Nanobody substitutions against ribosomal protein uL29

An arginine stands out among the leucines and isoleucines on a helical face of uL29, a protein of the bacterial large ribosomal subunit. Its side chain offers a positive charge and hydrogen bond donors beside a stretch of nonpolar surface, and this is where a nanobody (VHH) is modelled to bind. All structures here are computed, and every effect described rests on a prediction model's rating of the interface, not on a measurement.

Target sequence: MKATELTELSQEELAQKLEDLRQELFNLKFQHSTGQLENPMRVKQTKKDIARVLTFINQRQAQAL

Starting nanobody: EVQLVESGGGLVKPGGSLRLSCAASGFTIFFFPTAWFRQAPGKEREFVSKITPRGNTEYADSVKGRFTISRDNAKNSLYLQMNSLRAEDTAVYYCARDDPFGFGDEWIWGQGTLVTVSS

Predicted complex (target, then binder):
């Protein structure tokens, strides 16, 4: 996920993106635990995407102060 | 630094009501699942209620219909309205935030606020 994709999102769109990523991570971890995940690096990448979105949210909130 | 500060606990008679508040700092409550847990003397901490970023709520069976979780995003605060209180509701109530990934297995806790329901 590129940071430029986040700059255009509203607060509601960021919340939706975050929900989708958390759901994706849940699904990937389930697939991993059952031996169905072919590429375990997708778990790591999805965690990084969640962290990037949260960091962006924090930075945007700090600028609004 | 992430902090959760609970208030509103106290002594109330059976059938009474209380409203607990939780002021969050260091994060924006809108983007995290947040919850109330409680711990009675001699028992393990147990789930009470949760609200997700999209506003979906869950309740323990023991409190359904009596407790209502809510939040005020402008005040960055979480609330628990407790009605029809019973002696078994006596506990220290904790406000909690889920981990950043939303798994529900690593919570950040407040200090707790004591609720005593007694004749």
């Amino acid at each position: 996920m590129k940071a430029t994709e986040l700059t255009e999102l509203s607060q509601e769109e960021l919340a939706q993106k975050l929900e989708d990523l958390r759901q994706e991570l849940f699904n990937l971890k389930f697939q991993h635990s059952t031996g169905q995940l072919e590429n375990p690096m997708r778990v790591k990448q999805t965690k990084k995407d969640i962290a990037r979105v949260l960091t962006f949210i924090n930075q945007r909130q700090a600028q609004a102060l | 630094e992430v902090q959760l500060v609970e208030s509103g606990g106290g002594l109330v008679k059976p059938g009474g009501s209380l409203r607990l508040s939780c002021a969050a700092s260091g994060f924006t409550i809108f983007f995290f699942p947040t919850a109330w847990f409680r711990q009675a003397p001699g028992k393990e901490r147990e789930f009470v209620s949760k609200i997700t970023p999209r506003g979906n709520t869950e309740y323990a069976d023991s409190v359904k219909g009596r407790f209502t979780i809510s939040r005020d995003n402008a005040k960055n605060s979480l609330y628990l309205q407790m009605n029809s209180l019973r002696a078994e509701d006596t506990a220290v109530y904790y406000c909690a935030r889920d981990d950043p990934f939303g798994f529900g297995d690593e919570w950040i806790w407040g200090q707790g606020t004591l609720v005593t329901v007694s004749s």

Numbering runs sequentially along each chain and follows no antibody scheme. The arginine is target R22, which forms backbone hydrogen bonds with binder F31 and P100. The binder's CDR1 loop lays F30, F31 and F32 against the helices, CDR3 adds F101 and F103, and R54 in CDR2 forms a salt bridge with target E19. This design is the first running best.

Round 1. G102W puts the largest side chain on a CDR3 glycine that only grazes target R22. Predicted affinity decreases. The variant cannot be placed on the target with confidence, so its contacts are unknown. The loop may need a backbone shape that glycine adopts more easily than other residues.

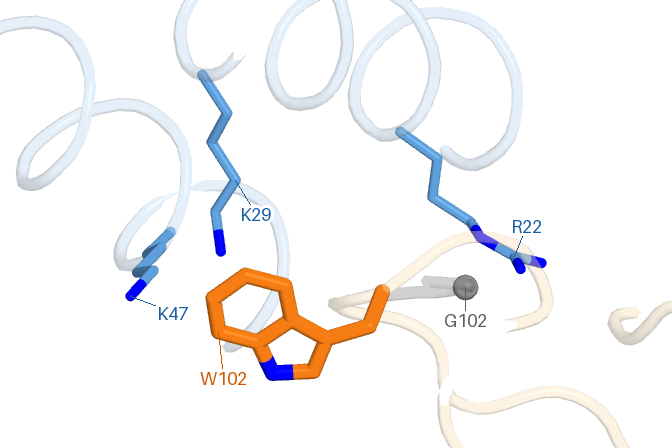
G102W near target R22, K29 and K47, with the old side chain in gray, the new one in orange and target residues in blue. In every panel, a dashed line is a polar contact in that particular model; a bond that most other predictions lack is treated as absent in the text.

Round 2. F101L replaces the CDR3 ring that rests against target L25, K47 and I50. The variant is expected to be a weaker binder, and no reliable pose emerges. Leucine is still hydrophobic, but it is smaller and lacks a flat face, so it may cover this patch less completely.

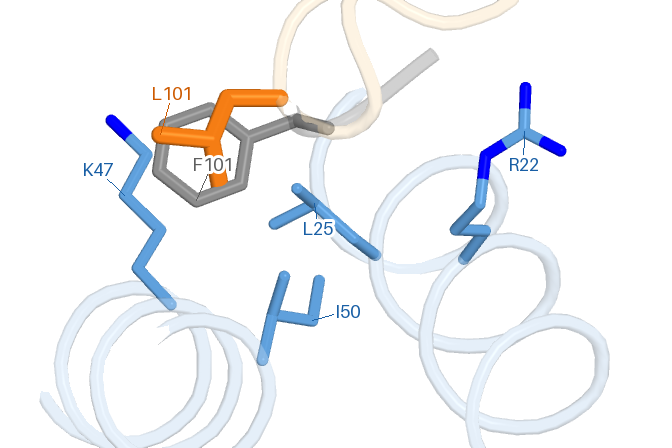
F101L beside target R22, L25, K47 and I50.

Round 3. F32M exchanges the CDR1 phenylalanine lying on target L54 for a flexible, sulfur-containing chain. Predicted affinity falls. The modelled placement is too uncertain to show why, though a rigid ring may hold the contact or support the loop better than methionine does.

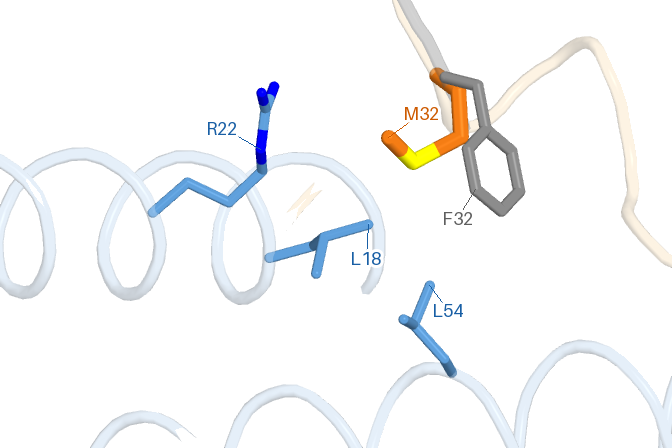
F32M with target L18, R22 and L54.

Round 4. F31W enlarges the CDR1 ring that contacts target Q11, L14, A15, L18 and I57. Predicted affinity is essentially unchanged, and the starting design remains the running best. Tryptophan keeps those partners and the backbone hydrogen bond to R22, while binder R54 picks up target A15 and Q16. There appears to be room for a larger ring, but no benefit from it.

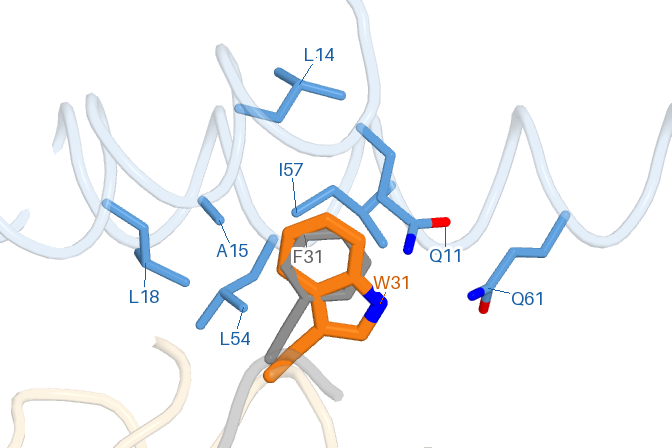
F31W among target Q11, L14, A15, L18 and I57.

Round 5. P100W alters the CDR3 proline whose backbone hydrogen bonds to target R22. The substitution is predicted to diminish binding, and it leaves the nanobody's position in doubt. A bulky, rigid indole may be hard to fit so close to the arginine.

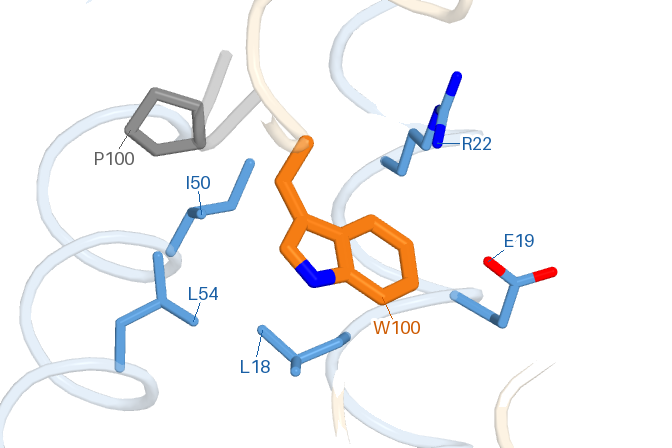
P100W alongside target L18, E19, R22, I50 and L54.

Round 6. F31H brings a smaller, more polar ring to the binder position that covers target Q11, L14, A15, L18 and I57. Predicted affinity falls sharply, with no trustworthy pose to inspect. Since tryptophan is tolerated here, aromatic character alone seems insufficient. Histidine offers less nonpolar surface, and burying its nitrogens without partners is likely to be costly.

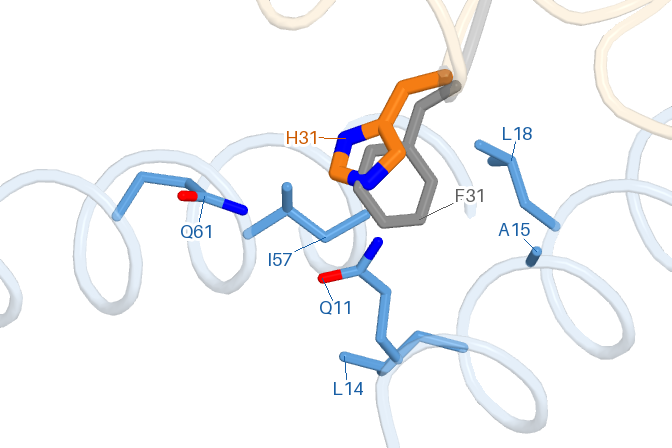
F31H laid onto the earlier design's pose, near target Q11, L14, A15, L18 and I57.

Round 7. F30V and G102A arrive together. Binder F30 leans on target Q11 and A15, while G102 makes marginal contact with target R22. The pair is predicted to diminish binding greatly, and the complex is not confidently modelled. The loss of the ring, a restriction of the CDR3 backbone or both could be responsible.

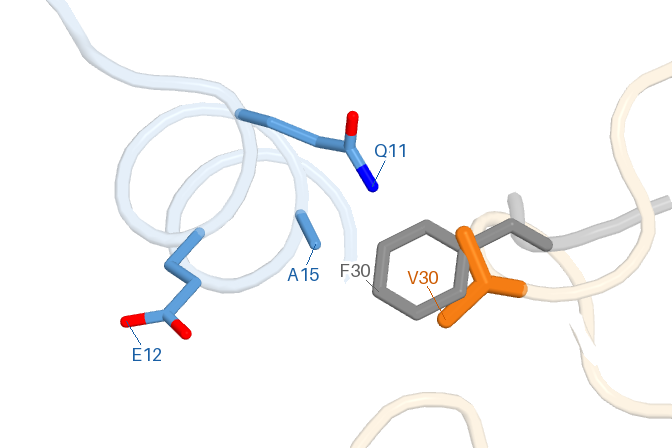
F30V next to target Q11, E12 and A15.

Round 8. F101Q places an amide where the binder's ring meets target L25, K47 and I50. Predicted affinity decreases, so the starting design is still the running best. No dependable contacts can be read from the variant. Glutamine is probably a poor match for a surface formed by leucine, isoleucine and, presumably, the hydrocarbon stem of lysine.

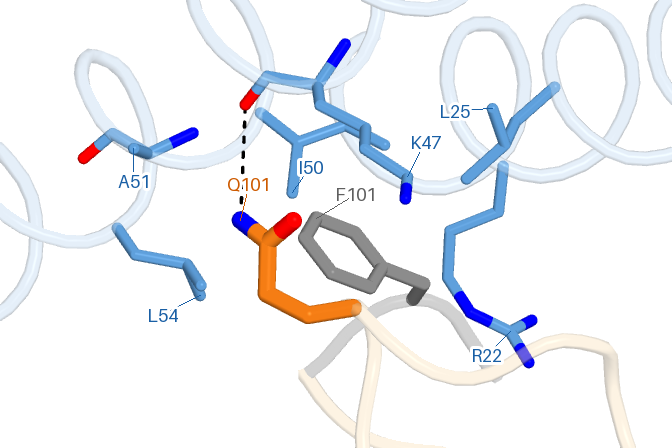
F101Q facing target R22, L25, K47, I50, A51 and L54.

Round 9. F31Y and P100M change both binder residues that make backbone hydrogen bonds to target R22. F31 also covers the patch around target L18, whereas P100 has no other steady contact. Predicted affinity rises, and the pair is carried forward in a new running best. The hydrogen bonds survive, Y31 keeps the old ring's partners except Q11, and M100 now reaches target A51 and L54. That added nonpolar packing is a plausible source of the gain, but neither substitution is tested alone.

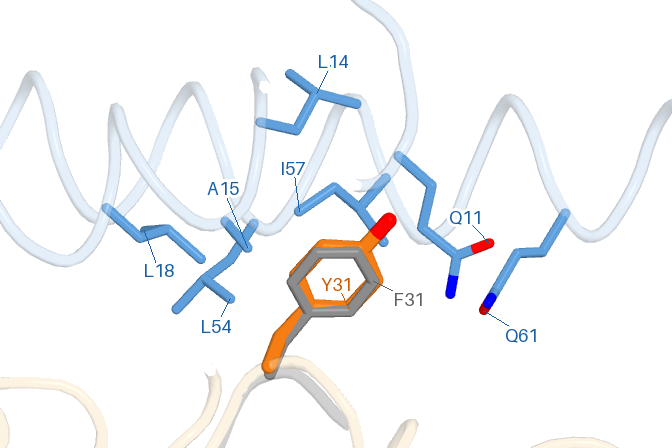
F31Y surrounded by target Q11, L14, A15, L18, L54 and I57.

Round 10. F101E introduces a negative charge in place of the CDR3 ring on target L25, K47 and I50. The variant is expected to be a weaker binder than the running best. Its placement is unresolved, so nothing supports a salt bridge with K47. Stripping water from a carboxylate beside L25 and I50 probably costs more than the lysine could repay.

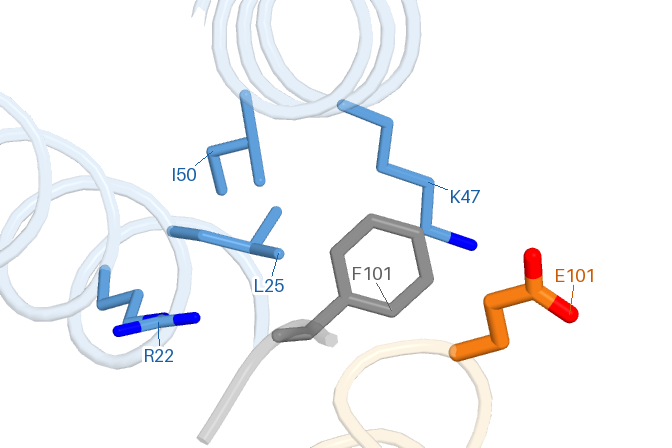
F101E superimposed on the earlier design's pose, with target R22, L25, K47 and I50.

Round 11. F103L trims the CDR3 phenylalanine that touches target L25 and K29. The substitution is predicted to boost binding and joins the running best. L103 retains both partners and adds target F26. A compact, branched side chain seems to settle into this part of the helix more readily than the ring, in contrast to the same exchange at binder position 101.

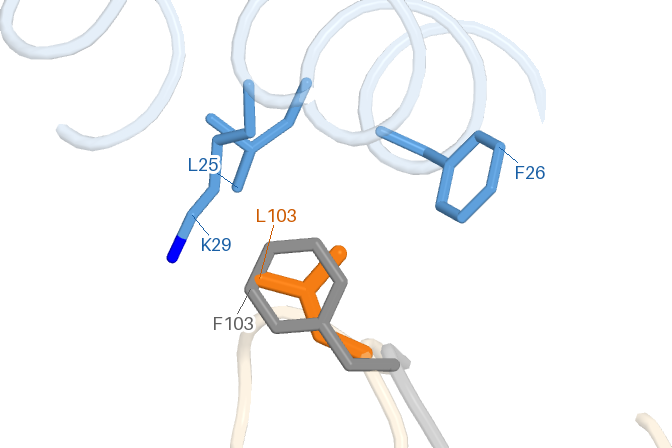
F103L against target L25, F26 and K29.

Round 12. P33S replaces a CDR1 proline that just brushes target R22. Predicted affinity increases, and S33 is kept alongside Y31, M100 and L103. The serine has no persistent contact with the target, and binder L103 loses its packing against target L25, so the contacts do not explain the gain. Removing proline's constraint may let the preceding aromatic residues sit more comfortably.

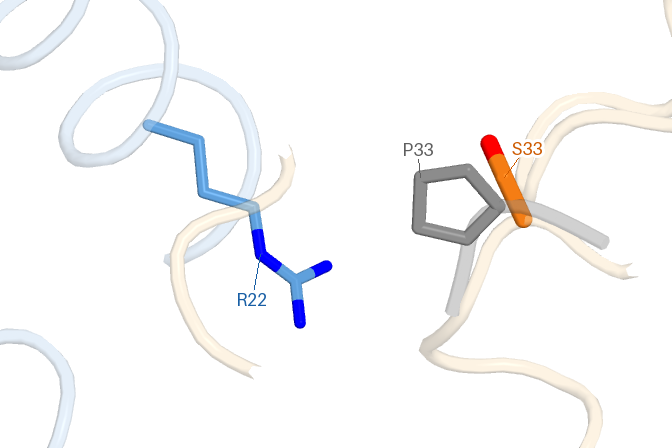
P33S in the vicinity of target R22.

Round 13. G102S adds a small polar side chain to the CDR3 glycine at the fringe of target R22. Predicted affinity falls steeply, and the glycine stays. S102 finds no lasting partner, but the interface shifts around it. Binder Y31 loses its backbone hydrogen bond to R22, M100 leaves target A51, and F101 leaves target L25. In exchange, binder D98 forms a salt bridge with R22, M100 leans on that arginine, and Y31 touches target Q11. These gains evidently do not compensate, which suggests that glycine permits a loop shape on which other contacts depend.

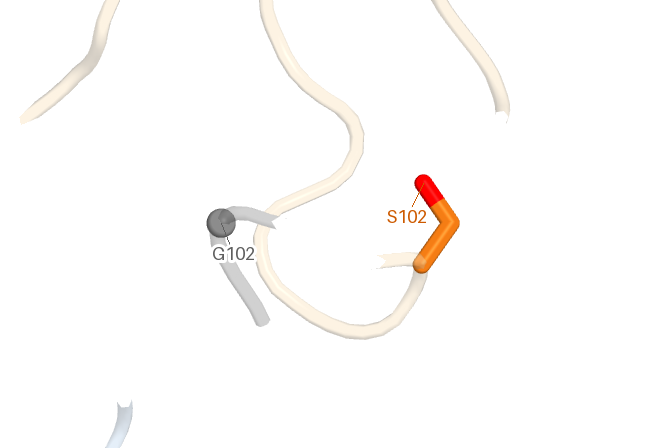
G102S with the old binder laid onto the new pose and no target residue close enough to draw.

Round 14. P53A removes a CDR2 proline that has only glancing contact with target R22. Predicted affinity holds about level, and the running best keeps its proline. A53 does not engage the target consistently, so this position seems to contribute little directly.

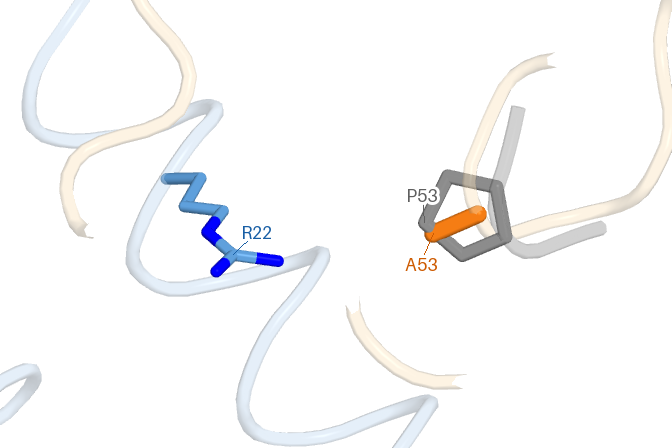
P53A shown with target R22.

Round 15. Y31F and M100V restore the original CDR1 ring and shorten a CDR3 side chain. In the running best, Y31 covers target L14, A15, L18 and I57, and M100 spans target A51 and L54. Predicted affinity decreases. Both backbone hydrogen bonds to R22 remain, F31 regains target Q11 and binder L103 regains target L25, but V100 reaches L54 without A51. Valine's shorter reach may matter, although the missing tyrosine hydroxyl cannot be ruled out.

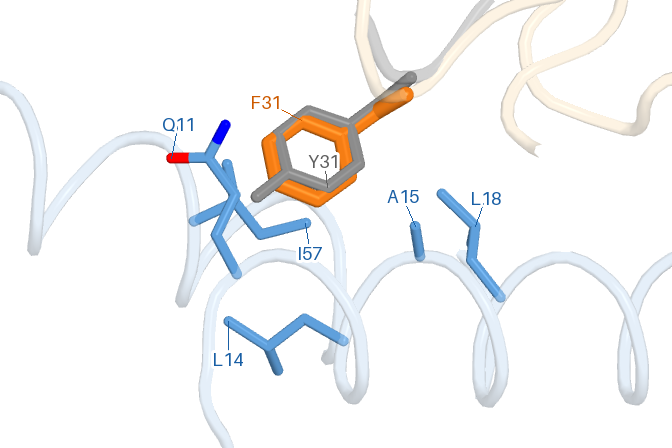
Y31F amid target Q11, L14, A15, L18 and I57.

Round 16. F30Q swaps the CDR1 ring on target Q11 and A15 for a polar amide. The change is predicted to diminish binding. Q30 touches and hydrogen bonds to Q11 but gives up A15, and binder Y31 also hydrogen bonds to Q11 while losing target L14. Elsewhere, binder T28 meets target Q61 and L103 meets target L25. The new hydrogen bonds, which compete with water, probably do not repay the lost nonpolar packing.

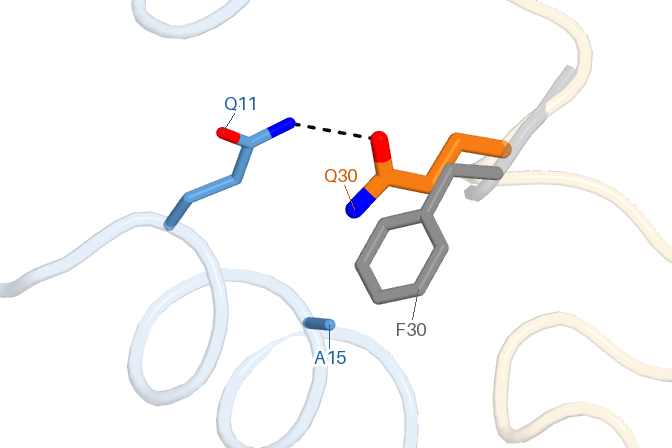
F30Q beside target Q11 and A15.

Round 17. F30H and Y31M alter neighboring CDR1 rings, the first resting on target Q11 and A15 and the second on L14, A15, L18 and I57. The variant is expected to be a much weaker binder. H30 has no stable hold on the target, and M31 loses L14 while keeping its other contacts, including the backbone bond to R22. Binder L103 recovers target L25. Thinner coverage by CDR1 is the likely cause, though the share of each substitution is unknown.

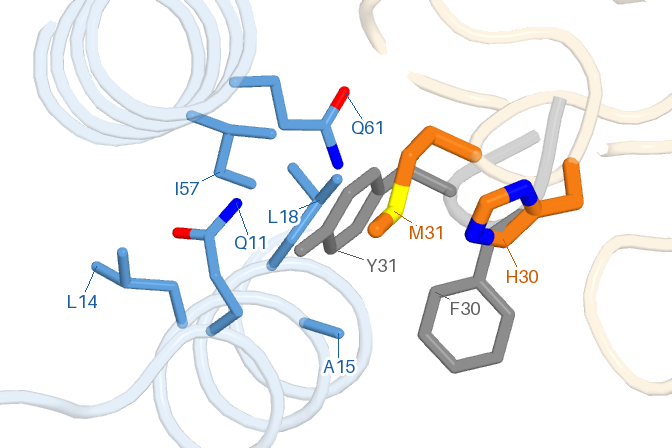
Y31M and F30H with target Q11, L14, A15, L18, I57 and Q61.

Round 18. F101S cuts the CDR3 ring on target L25, K47 and I50 down to a small hydroxyl-bearing side chain. Predicted affinity decreases by a large margin. S101 merely skims target R22, L25 and I50, although binder L103 returns to L25. Serine appears too short and too polar to cover the surface that phenylalanine buries.

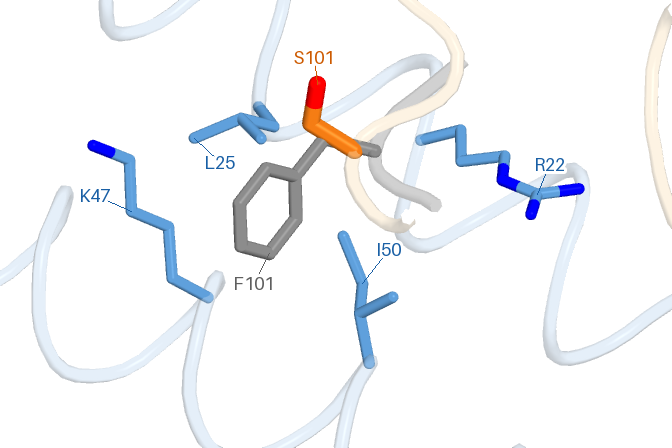
F101S near target R22, L25, K47 and I50.

Round 19. F30R and F101L replace the CDR1 ring on target Q11 and A15 and the CDR3 ring on target L25, K47 and I50. Predicted affinity falls, and neither is retained. R30 trades the old packing for a salt bridge with target E12, while L101 keeps the same partners as phenylalanine. Binder Y31 loses target L14, and binder T28 and L103 gain target Q61 and L25, respectively. F101L is already unfavorable by itself in round 2, so the decline cannot be assigned to the arginine alone.

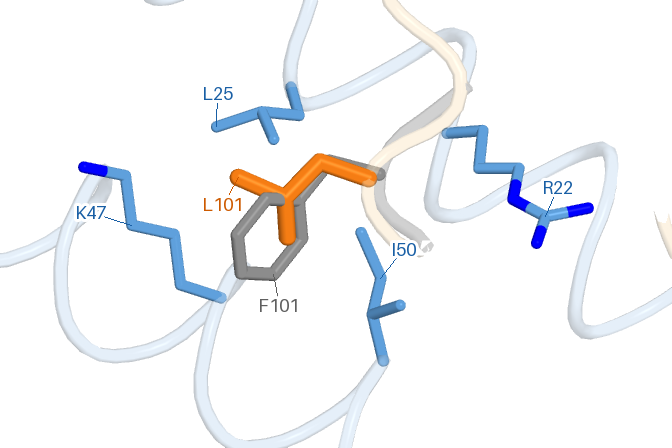
F101L among target R22, L25, K47 and I50.

The overall best is the design from round 12, which carries F31Y, P33S, P100M and F103L. It is expected to be a much stronger binder than the starting nanobody, and its interface is modelled with moderate confidence.

Final sequence: EVQLVESGGGLVKPGGSLRLSCAASGFTIFYFSTAWFRQAPGKEREFVSKITPRGNTEYADSVKGRFTISRDNAKNSLYLQMNSLRAEDTAVYYCARDDMFGLGDEWIWGQGTLVTVSS

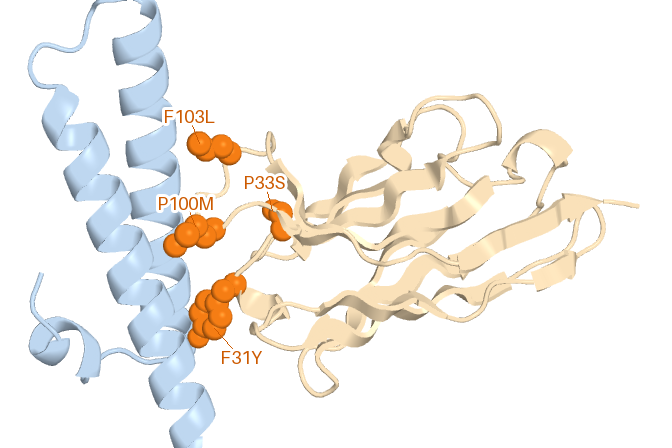
The whole final complex, with the target in pale blue, the binder in pale orange and the side chains that differ from the start as orange spheres.

Against this face of uL29, the predictions favor hydrophobic coverage around target R22, with the arginine itself held by backbone hydrogen bonds from binder positions 31 and 100. In CDR1 they favor F30 on target Q11 and A15, F32 on target L54, and a large aromatic at position 31 over target L14, A15, L18 and I57. Phenylalanine and tryptophan fare alike there, and tyrosine does well in combination with M100. In CDR2, binder R54 pairs with target E19 and hydrogen bonds to Q16, though no substitution tests its importance.

In CDR3, the favored side chains differ from one position to the next. Methionine at 100, as modelled with Y31, has the length to reach target A51 and L54. Phenylalanine at 101 outperforms every replacement tried on target L25, K47 and I50. Glycine is preferred at 102, and leucine suits position 103 beside target F26 and K29. Residues with little direct contact deserve attention too, since both G102 and CDR1's S33 affect predicted affinity, perhaps through loop shape.

The predictions argue against histidine at binder position 31, methionine at 32, tryptophan at 100, smaller or polar residues at 101, and adding a side chain at 102. They also disfavor every variant tried that gives up F30. A new hydrogen bond or salt bridge does not raise predicted affinity in any of these rounds when nonpolar packing is lost along with it.